Client: The target is a 2,4'-dihydroxyacetophenone dioxygenase family protein from Actinomycetes.

Target sequence: MQPIAVSTDIPLEIAVDAIPDDDRVWVPQAPGVFFRPLFINTVTGQWCNLLKVTRSGIVSRHRHPGIVVGYVVKGEWKYDEHEWTAREGGFVYEPPGEIHTLRVPEHCTEMITFFNISGAMIYLDDDGRQAGYEDAFTKLDMCRAHYAGNGLGAGYADQFRR

Starting minibinder sequence: RTEREELKEYARYYYNQFLDMADDFDDDDYLEGFIALQAYYKFMNTGDLEALEAFLEYMEKLKR

Predicted structure:
Amino acid sequence: MQPIAVSTDIPLEIAVDAIPDDDRVWVPQAPGVFFRPLFINTVTGQWCNLLKVTRSGIVSRHRHPGIVVGYVVKGEWKYDEHEWTAREGGFVYEPPGEIHTLRVPEHCTEMITFFNISGAMIYLDDDGRQAGYEDAFTKLDMCRAHYAGNGLGAGYADQFRR
Amino acid sequence: RTEREELKEYARYYYNQFLDMADDFDDDDYLEGFIALQAYYKFMNTGDLEALEAFLEYMEKLKR
Repeated sequence: MQPIAVSTDIPLEIAVDAIPDDDRVWVPQAPGVFFRPLFINTVTGQWCNLLKVTRSGIVSRHRHPGIVVGYVVKGEWKYDEHEWTAREGGFVYEPPGEIHTLRVPEHCTEMITFFNISGAMIYLDDDGRQAGYEDAFTKLDMCRAHYAGNGLGAGYADQFRR
Repeated sequence: RTEREELKEYARYYYNQFLDMADDFDDDDYLEGFIALQAYYKFMNTGDLEALEAFLEYMEKLKR
């Protein structure tokens, strides 16, 4: 019985400190809302980041056409549309198509959650109309623009792209 | 040296002010601020002058 062959076509892995001491890694997404890229797959449209929120209240109202998986690293949050709270150490699976109003409670001064997103995030205004859009490509563009101006260099983002 | 490069430098100056304000935002700013940042990134990546104007208008509103 032969061993399974290792292909030379396997893409490079990614292994990084998810939350380094260097605050320059955090890319502004909204007031008090930042992301730290971990994996941006421009072939499949899957993307992973940490989301950091440094204020309480409404973070976003959004719809995602694909699934979202989350793991709460610090703090807590909830969706207004559900009874449950995503607590530190908690795992969340979000089915496609839901509309969510993400909120951080007043007692939480900092929230950090790992999110793995399949496809896109569609941001909504209070009337339910599209107010914004994010996917693997827009996230890469945001990273490049941010890192170009803060000393890390635009190329810093390429380590996360596959 | 170019006009586009000067505009990007000007936009980045206000963007850096936004970063310094990160802990000062409240619930009333989440949507407008999100739209403003998307406009900033759109300008920085495409040169869209309407996007630049939208971002700068938001930042001037914050100074009041």

Consultant: All structures and binding changes here are computed predictions, unconfirmed by measurement.

Client: Does the F34Y variant bind less well than the starting design, our baseline?

Consultant: No, it is predicted to bind about as well. Phe34, in the binder's second helix, rests against the target's Ala30, Tyr123 and Gly132. Tyrosine keeps those contacts, reaches Gln29 and hydrogen-bonds to Glu134. The new bond may only repay the cost of taking both partners out of water. Phe34 stays.

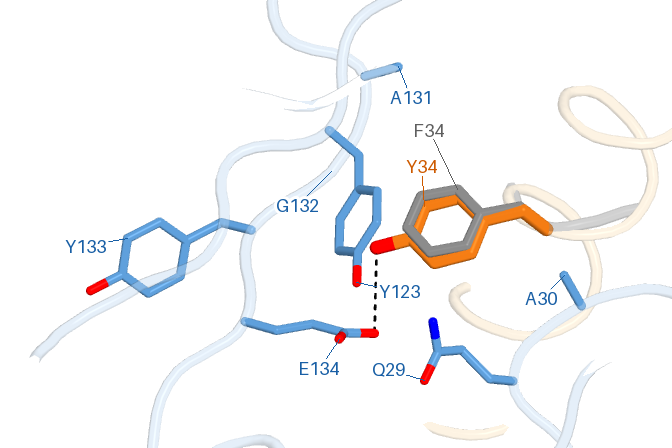
F34Y near target Gln29, Ala30, Tyr123 and Glu134, with the old side chain gray, the new one orange and target residues blue. Dashes in these pictures mark polar contacts in a single prediction; the description keeps to bonds found in a majority of the models.

Client: Say we put D29E/Y30M/F34W into the binder. Gain, loss, or no real change?

Consultant: No real change is predicted, so none is kept. Binder residue 29 hardly engages the target either way. Met30 trades tyrosine's contacts with target Ile58 and Ser60, and its hydrogen bond to Asp126, for Pro31, Arg55 and Val59. Trp34 leaves target Ala30 but hydrogen-bonds to Glu134. Gains and losses may cancel.

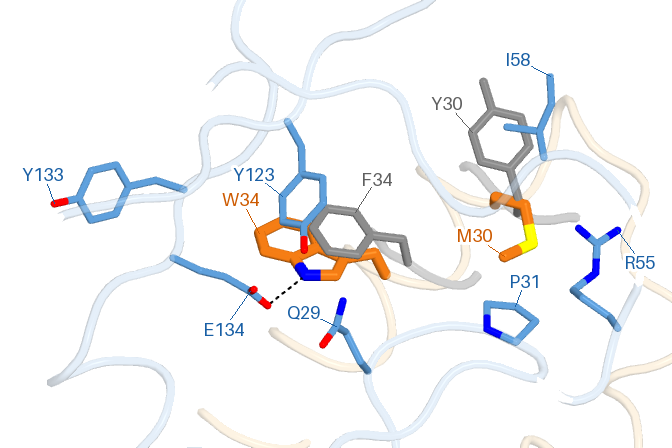
F34W and Y30M with target Gln29, Pro31, Arg55, Ile58, Tyr123 and Glu134.

Client: Where would you sort L19I/L37I/Y41I: stronger binder, weaker binder, or no change?

Consultant: Weaker binder, by prediction, so the baseline stands. Ile19 still meets target Pro28, and Ile37 still covers Pro28, Gln29 and Ala30. Ile41 stays against target Met142 and Ala145 but cannot make tyrosine's hydrogen bond to the Pro28 backbone. That is a plausible cause, though the changes are not separated.

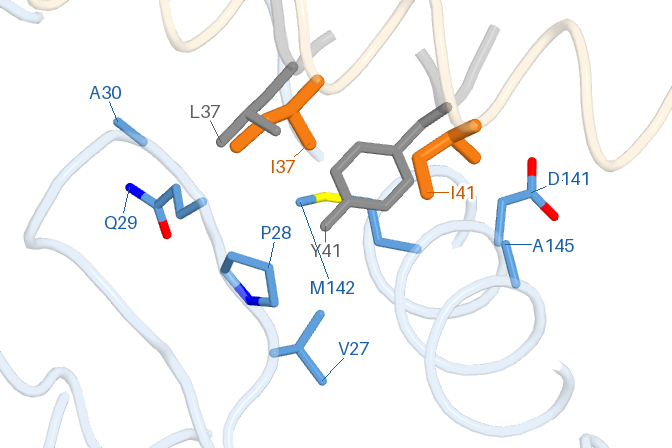
Y41I and L37I with target Pro28, Gln29, Ala30, Met142 and Ala145.

Client: Would you label Y30F a gain, a loss, or neutral?

Consultant: A predicted loss, so Tyr30 stays. Without the hydroxyl, the ring remains on target Ile58 and picks up Val59, but loses Ser60 and the hydrogen bond to Asp126. That bond may help, although the Met30 variant held level without it, perhaps through compensating contacts.

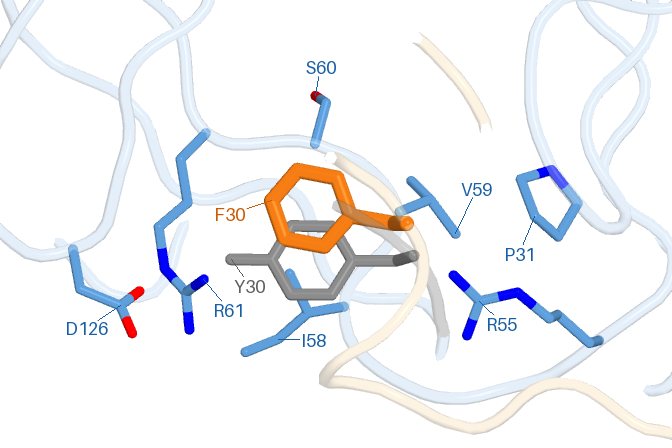
Y30F with target Ile58, Val59, Ser60 and Asp126.

Client: Does A22T/G33W/Y41F hurt or help binding?

Consultant: It hurts badly in the prediction and is dropped. The variant has no reliable placement on the target, so I cannot describe new contacts. Binder Ala22 and Gly33 only graze the target, and larger side chains might crowd those spots. Phe41 also lacks the hydroxyl that bonds to target Pro28. Any of these could contribute.

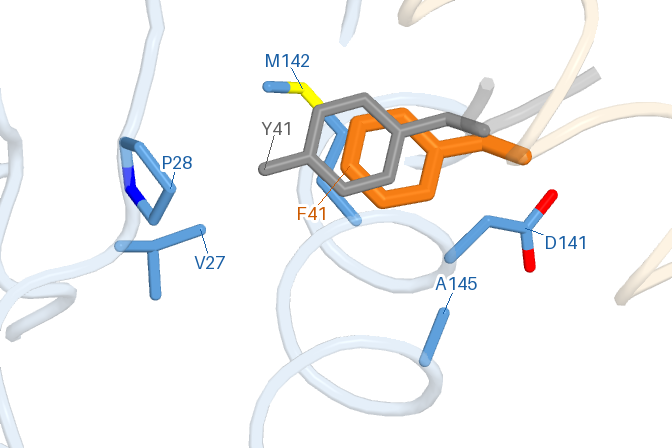
Y41F with target Pro28, Asp141, Met142 and Ala145.

Client: Is binding diminished in the L31E/G33S/L37V variant?

Consultant: Yes, predicted binding is greatly diminished, and the baseline stays. Binder Leu31 lies against target Asp125, so glutamate puts like charges together. Ser33 makes only glancing contact. The shorter Val37 keeps target Gln29 but loses Pro28 and Ala30, while binder Tyr15 lets go of target His146. Repulsion and poorer packing may both matter.

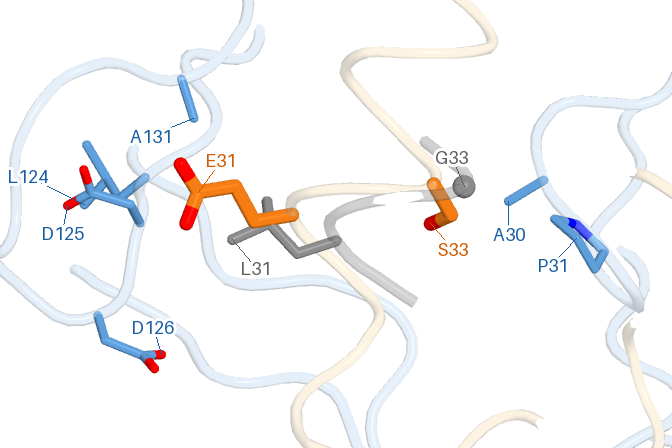
L31E and G33S with target Ala30, Pro31 and Asp125.

Client: Does Y15W bind less well than the baseline?

Consultant: Yes, far less well, according to the prediction. Tyr15, in the binder's first helix, touches target Pro28 and both presses against and hydrogen-bonds to His146. Tryptophan keeps only Pro28. Its larger ring, with a differently placed donor, seems a poor match for the histidine. Tyr15 stays.

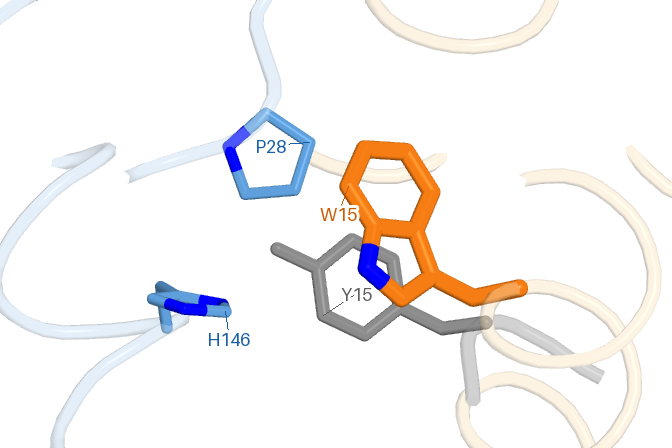
Y15W with target Pro28 and His146.

Client: Say we introduce F34K/L37K/Y41H. Gain, loss, or no real change?

Consultant: A large predicted loss, with no dependable binding arrangement, so we drop it. The original residues line the binder's second helix and cover the target from Pro28 to Ala30, along with Tyr123, Met142 and Ala145. Lysines would be costly to bury there, and histidine is shorter than tyrosine, but these explanations remain inferences.

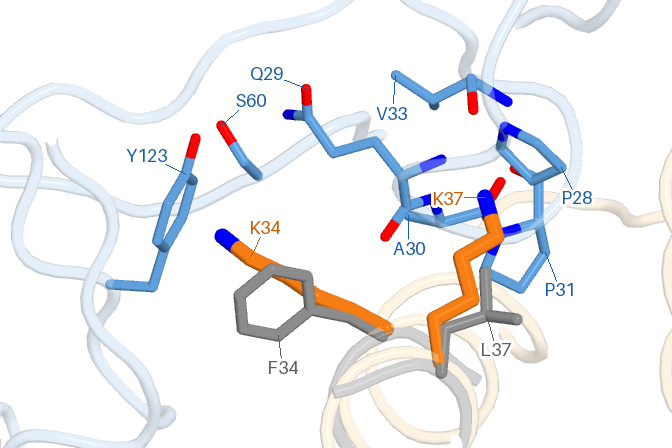
F34K and L37K, laid onto the earlier design's pose, with target Pro28, Gln29, Ala30 and Tyr123.

Client: Which bin does L31V go in: stronger, weaker, or no change?

Consultant: Weaker, as modelled, so Leu31 stays. Both side chains touch target Asp125, and the contacts don't explain the drop. Valine is shorter and less comfortable in a helix than leucine, which might matter.

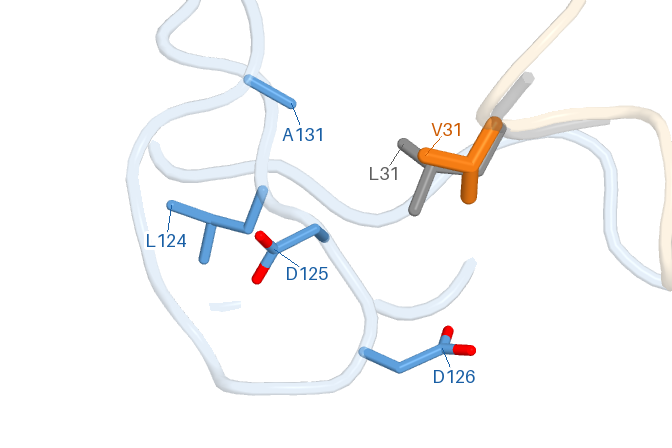
L31V with target Leu124, Asp125, Asp126 and Ala131.

Client: Is R12A/Q38R/N45K a gain, a loss, or neutral?

Consultant: A predicted gain, and it becomes the baseline. Ala12 touches target Gly149, as arginine did, and residue 38 goes from marginal contact to nothing consistent. Lys45 keeps asparagine's contact with target Asp141 and adds a salt bridge.

The binder also shifts. Its Tyr15 and Asn16 now engage target Gly149, Asn16 through a hydrogen bond to the backbone, while its Tyr15 and Leu19 leave target Pro28 and its Phe18 leaves Pro31. The charge pairing and reduced bulk at position 12 could both help, but no single change can take the credit.

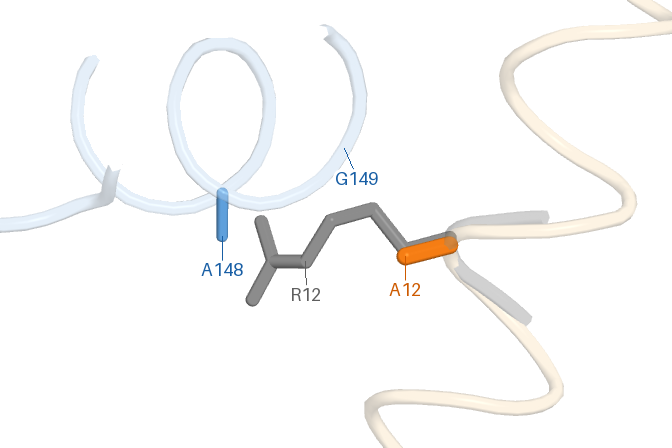
R12A with target Ala148 and Gly149, the old binder laid onto the new pose.

Client: Does Y41F, alone on this baseline, hurt or help?

Consultant: It is predicted to hurt severely, so Tyr41 stays. Phenylalanine still sits against target Met142 and Ala145, but the hydrogen bond to the Pro28 backbone disappears, and nearby contacts rearrange. Because only the hydroxyl is removed, this is good evidence that the bond helps anchor the binder.

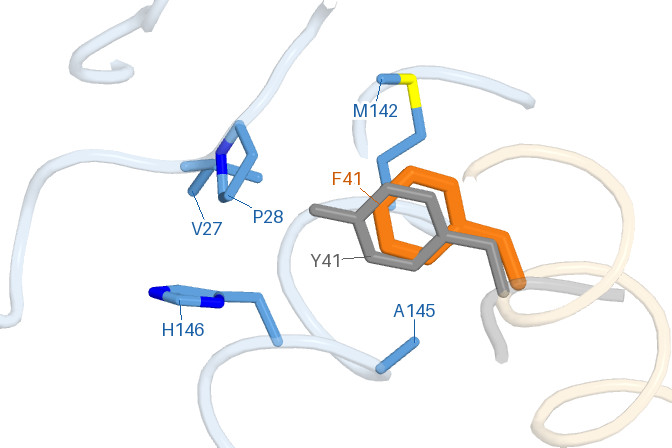
Y41F with target Pro28, Met142, Ala145 and His146.

Client: Is binding diminished with A12S?

Consultant: No, predicted binding is essentially undiminished. Serine touches target Gly149 just as alanine does, and its hydroxyl finds no new partner on the target. Either small residue seems acceptable, and the baseline keeps Ala12.

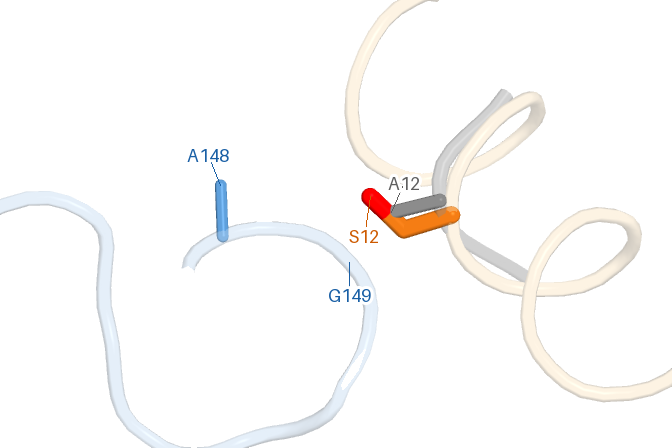
A12S with target Ala148 and Gly149.

Client: Does F25M bind less well than the baseline?

Consultant: Yes, it is expected to bind much less well. Phe25 sits in the loop between the binder's helices, against target Pro31. Methionine touches it too, so the contacts alone don't account for the loss. Aromatic rings stack well on proline, and a flexible chain may be a poor substitute. Phe25 stays.

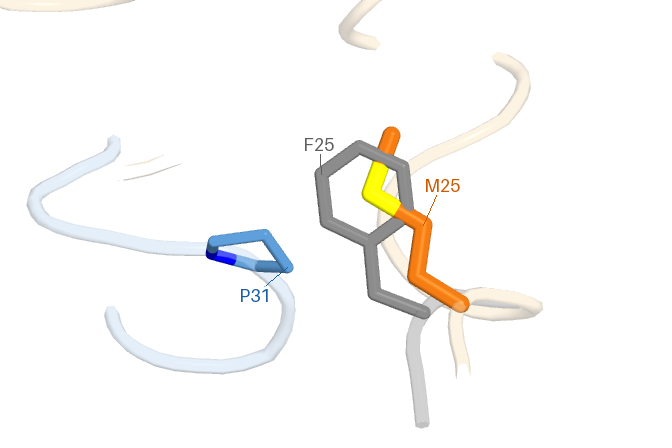
F25M with target Pro31, the old binder laid onto the new pose.

Client: Say we make F18Y. Gain, loss, or no real change?

Consultant: A predicted gain, carried forward as the new baseline. Phe18, in the binder's first helix, has no consistent target contact at this point, and tyrosine only brushes target Pro31. A hydroxyl might suit a partly exposed edge, but the contacts offer little explanation.

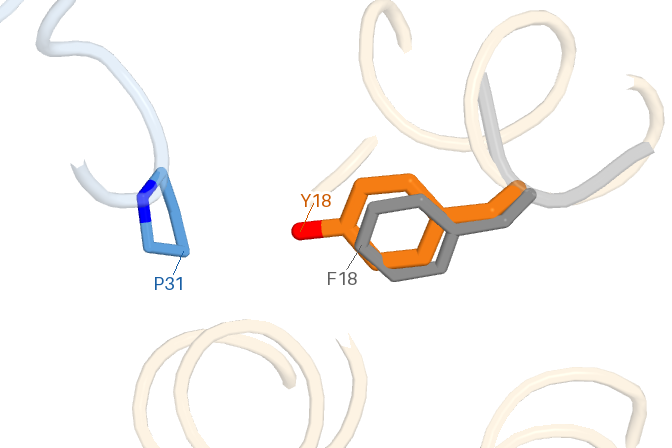
F18Y with target Pro31.

Client: How would you sort Y41L: stronger, weaker, or no change?

Consultant: Weaker in the prediction, so Tyr41 remains. Leucine keeps target Met142 but loses Ala145 and the hydrogen bond to the Pro28 backbone. As with phenylalanine, a purely hydrophobic side chain appears unable to do tyrosine's whole job.

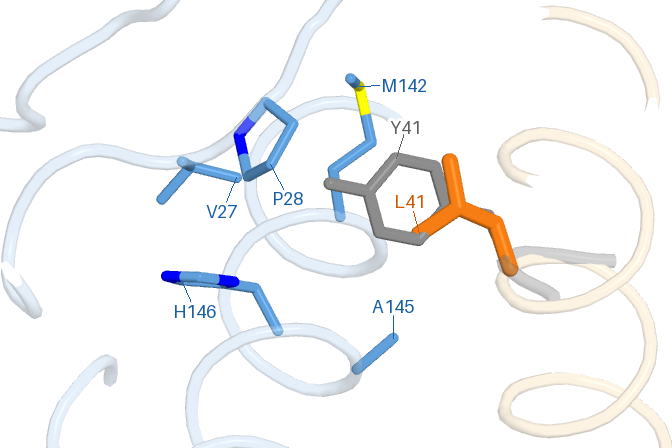
Y41L with target Pro28, Met142 and Ala145.

Client: How would you label Y15E: gain, loss, or neutral?

Consultant: A large predicted loss, and it is not kept. Glutamate still hydrogen-bonds to target His146 but loses the ring's packing against His146 and Gly149. The binder shifts, and its Asn16 no longer bonds to target Gly149. Taken with the tryptophan step, this suggests that the position needs a well-fitting ring as well as a hydrogen bond.

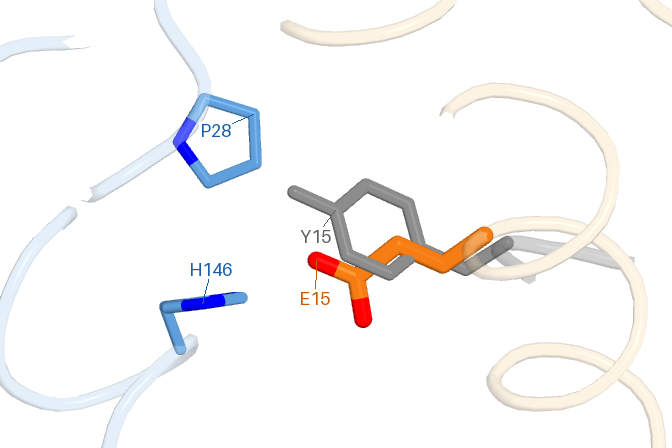
Y15E with target Pro28 and His146, the old binder laid onto the new pose.

Client: Which design is best overall?

Consultant: The one carrying R12A/F18Y/Q38R/N45K. It is predicted to bind far better than the start, with a confidently modelled interface.

Final sequence: RTEREELKEYAAYYYNQYLDMADDFDDDDYLEGFIALRAYYKFMKTGDLEALEAFLEYMEKLKR

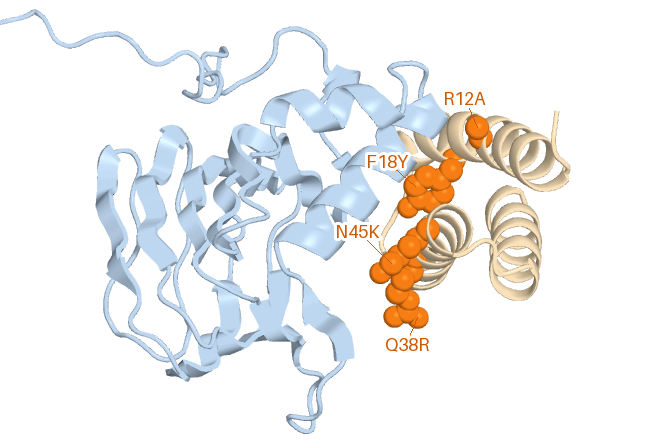
The whole final complex, with the target pale blue, the binder pale orange and side chains that differ from the start as orange spheres.

Client: What does this target want from a binder?

Consultant: The predictions favor coverage of two patches: the target's Pro28 to Pro31 stretch and its helical surface from Asp141 to Gly149. Binder Tyr41 bridges them, with its ring on target Met142 and Ala145 and its hydroxyl on the Pro28 backbone. Binder Tyr15 supplies both packing and a hydrogen bond at target His146.

Over the first patch, they favor binder Phe25, Tyr30, Phe34 and Leu37, although position 34 tolerated tyrosine on the starting design. Along the second, the best design has a small residue at 12, Leu19 against target His146, Met44 against target Ala145, and Lys45 paired with target Asp141. Binder Asn16 and Tyr40 add hydrogen bonds to the target's backbone. Of these contacts, several are never tested separately. Tyr18 and Leu31 are also favored, for less clear reasons.

The predictions argue against replacing Tyr15 or Tyr41, or removing the ring at 25. More tentatively, since the evidence comes from combined changes, they disfavor extra bulk at 22 and 33, a shorter side chain at 37, lysines at 34 and 37, and an acidic residue at 31 facing the target's Asp125.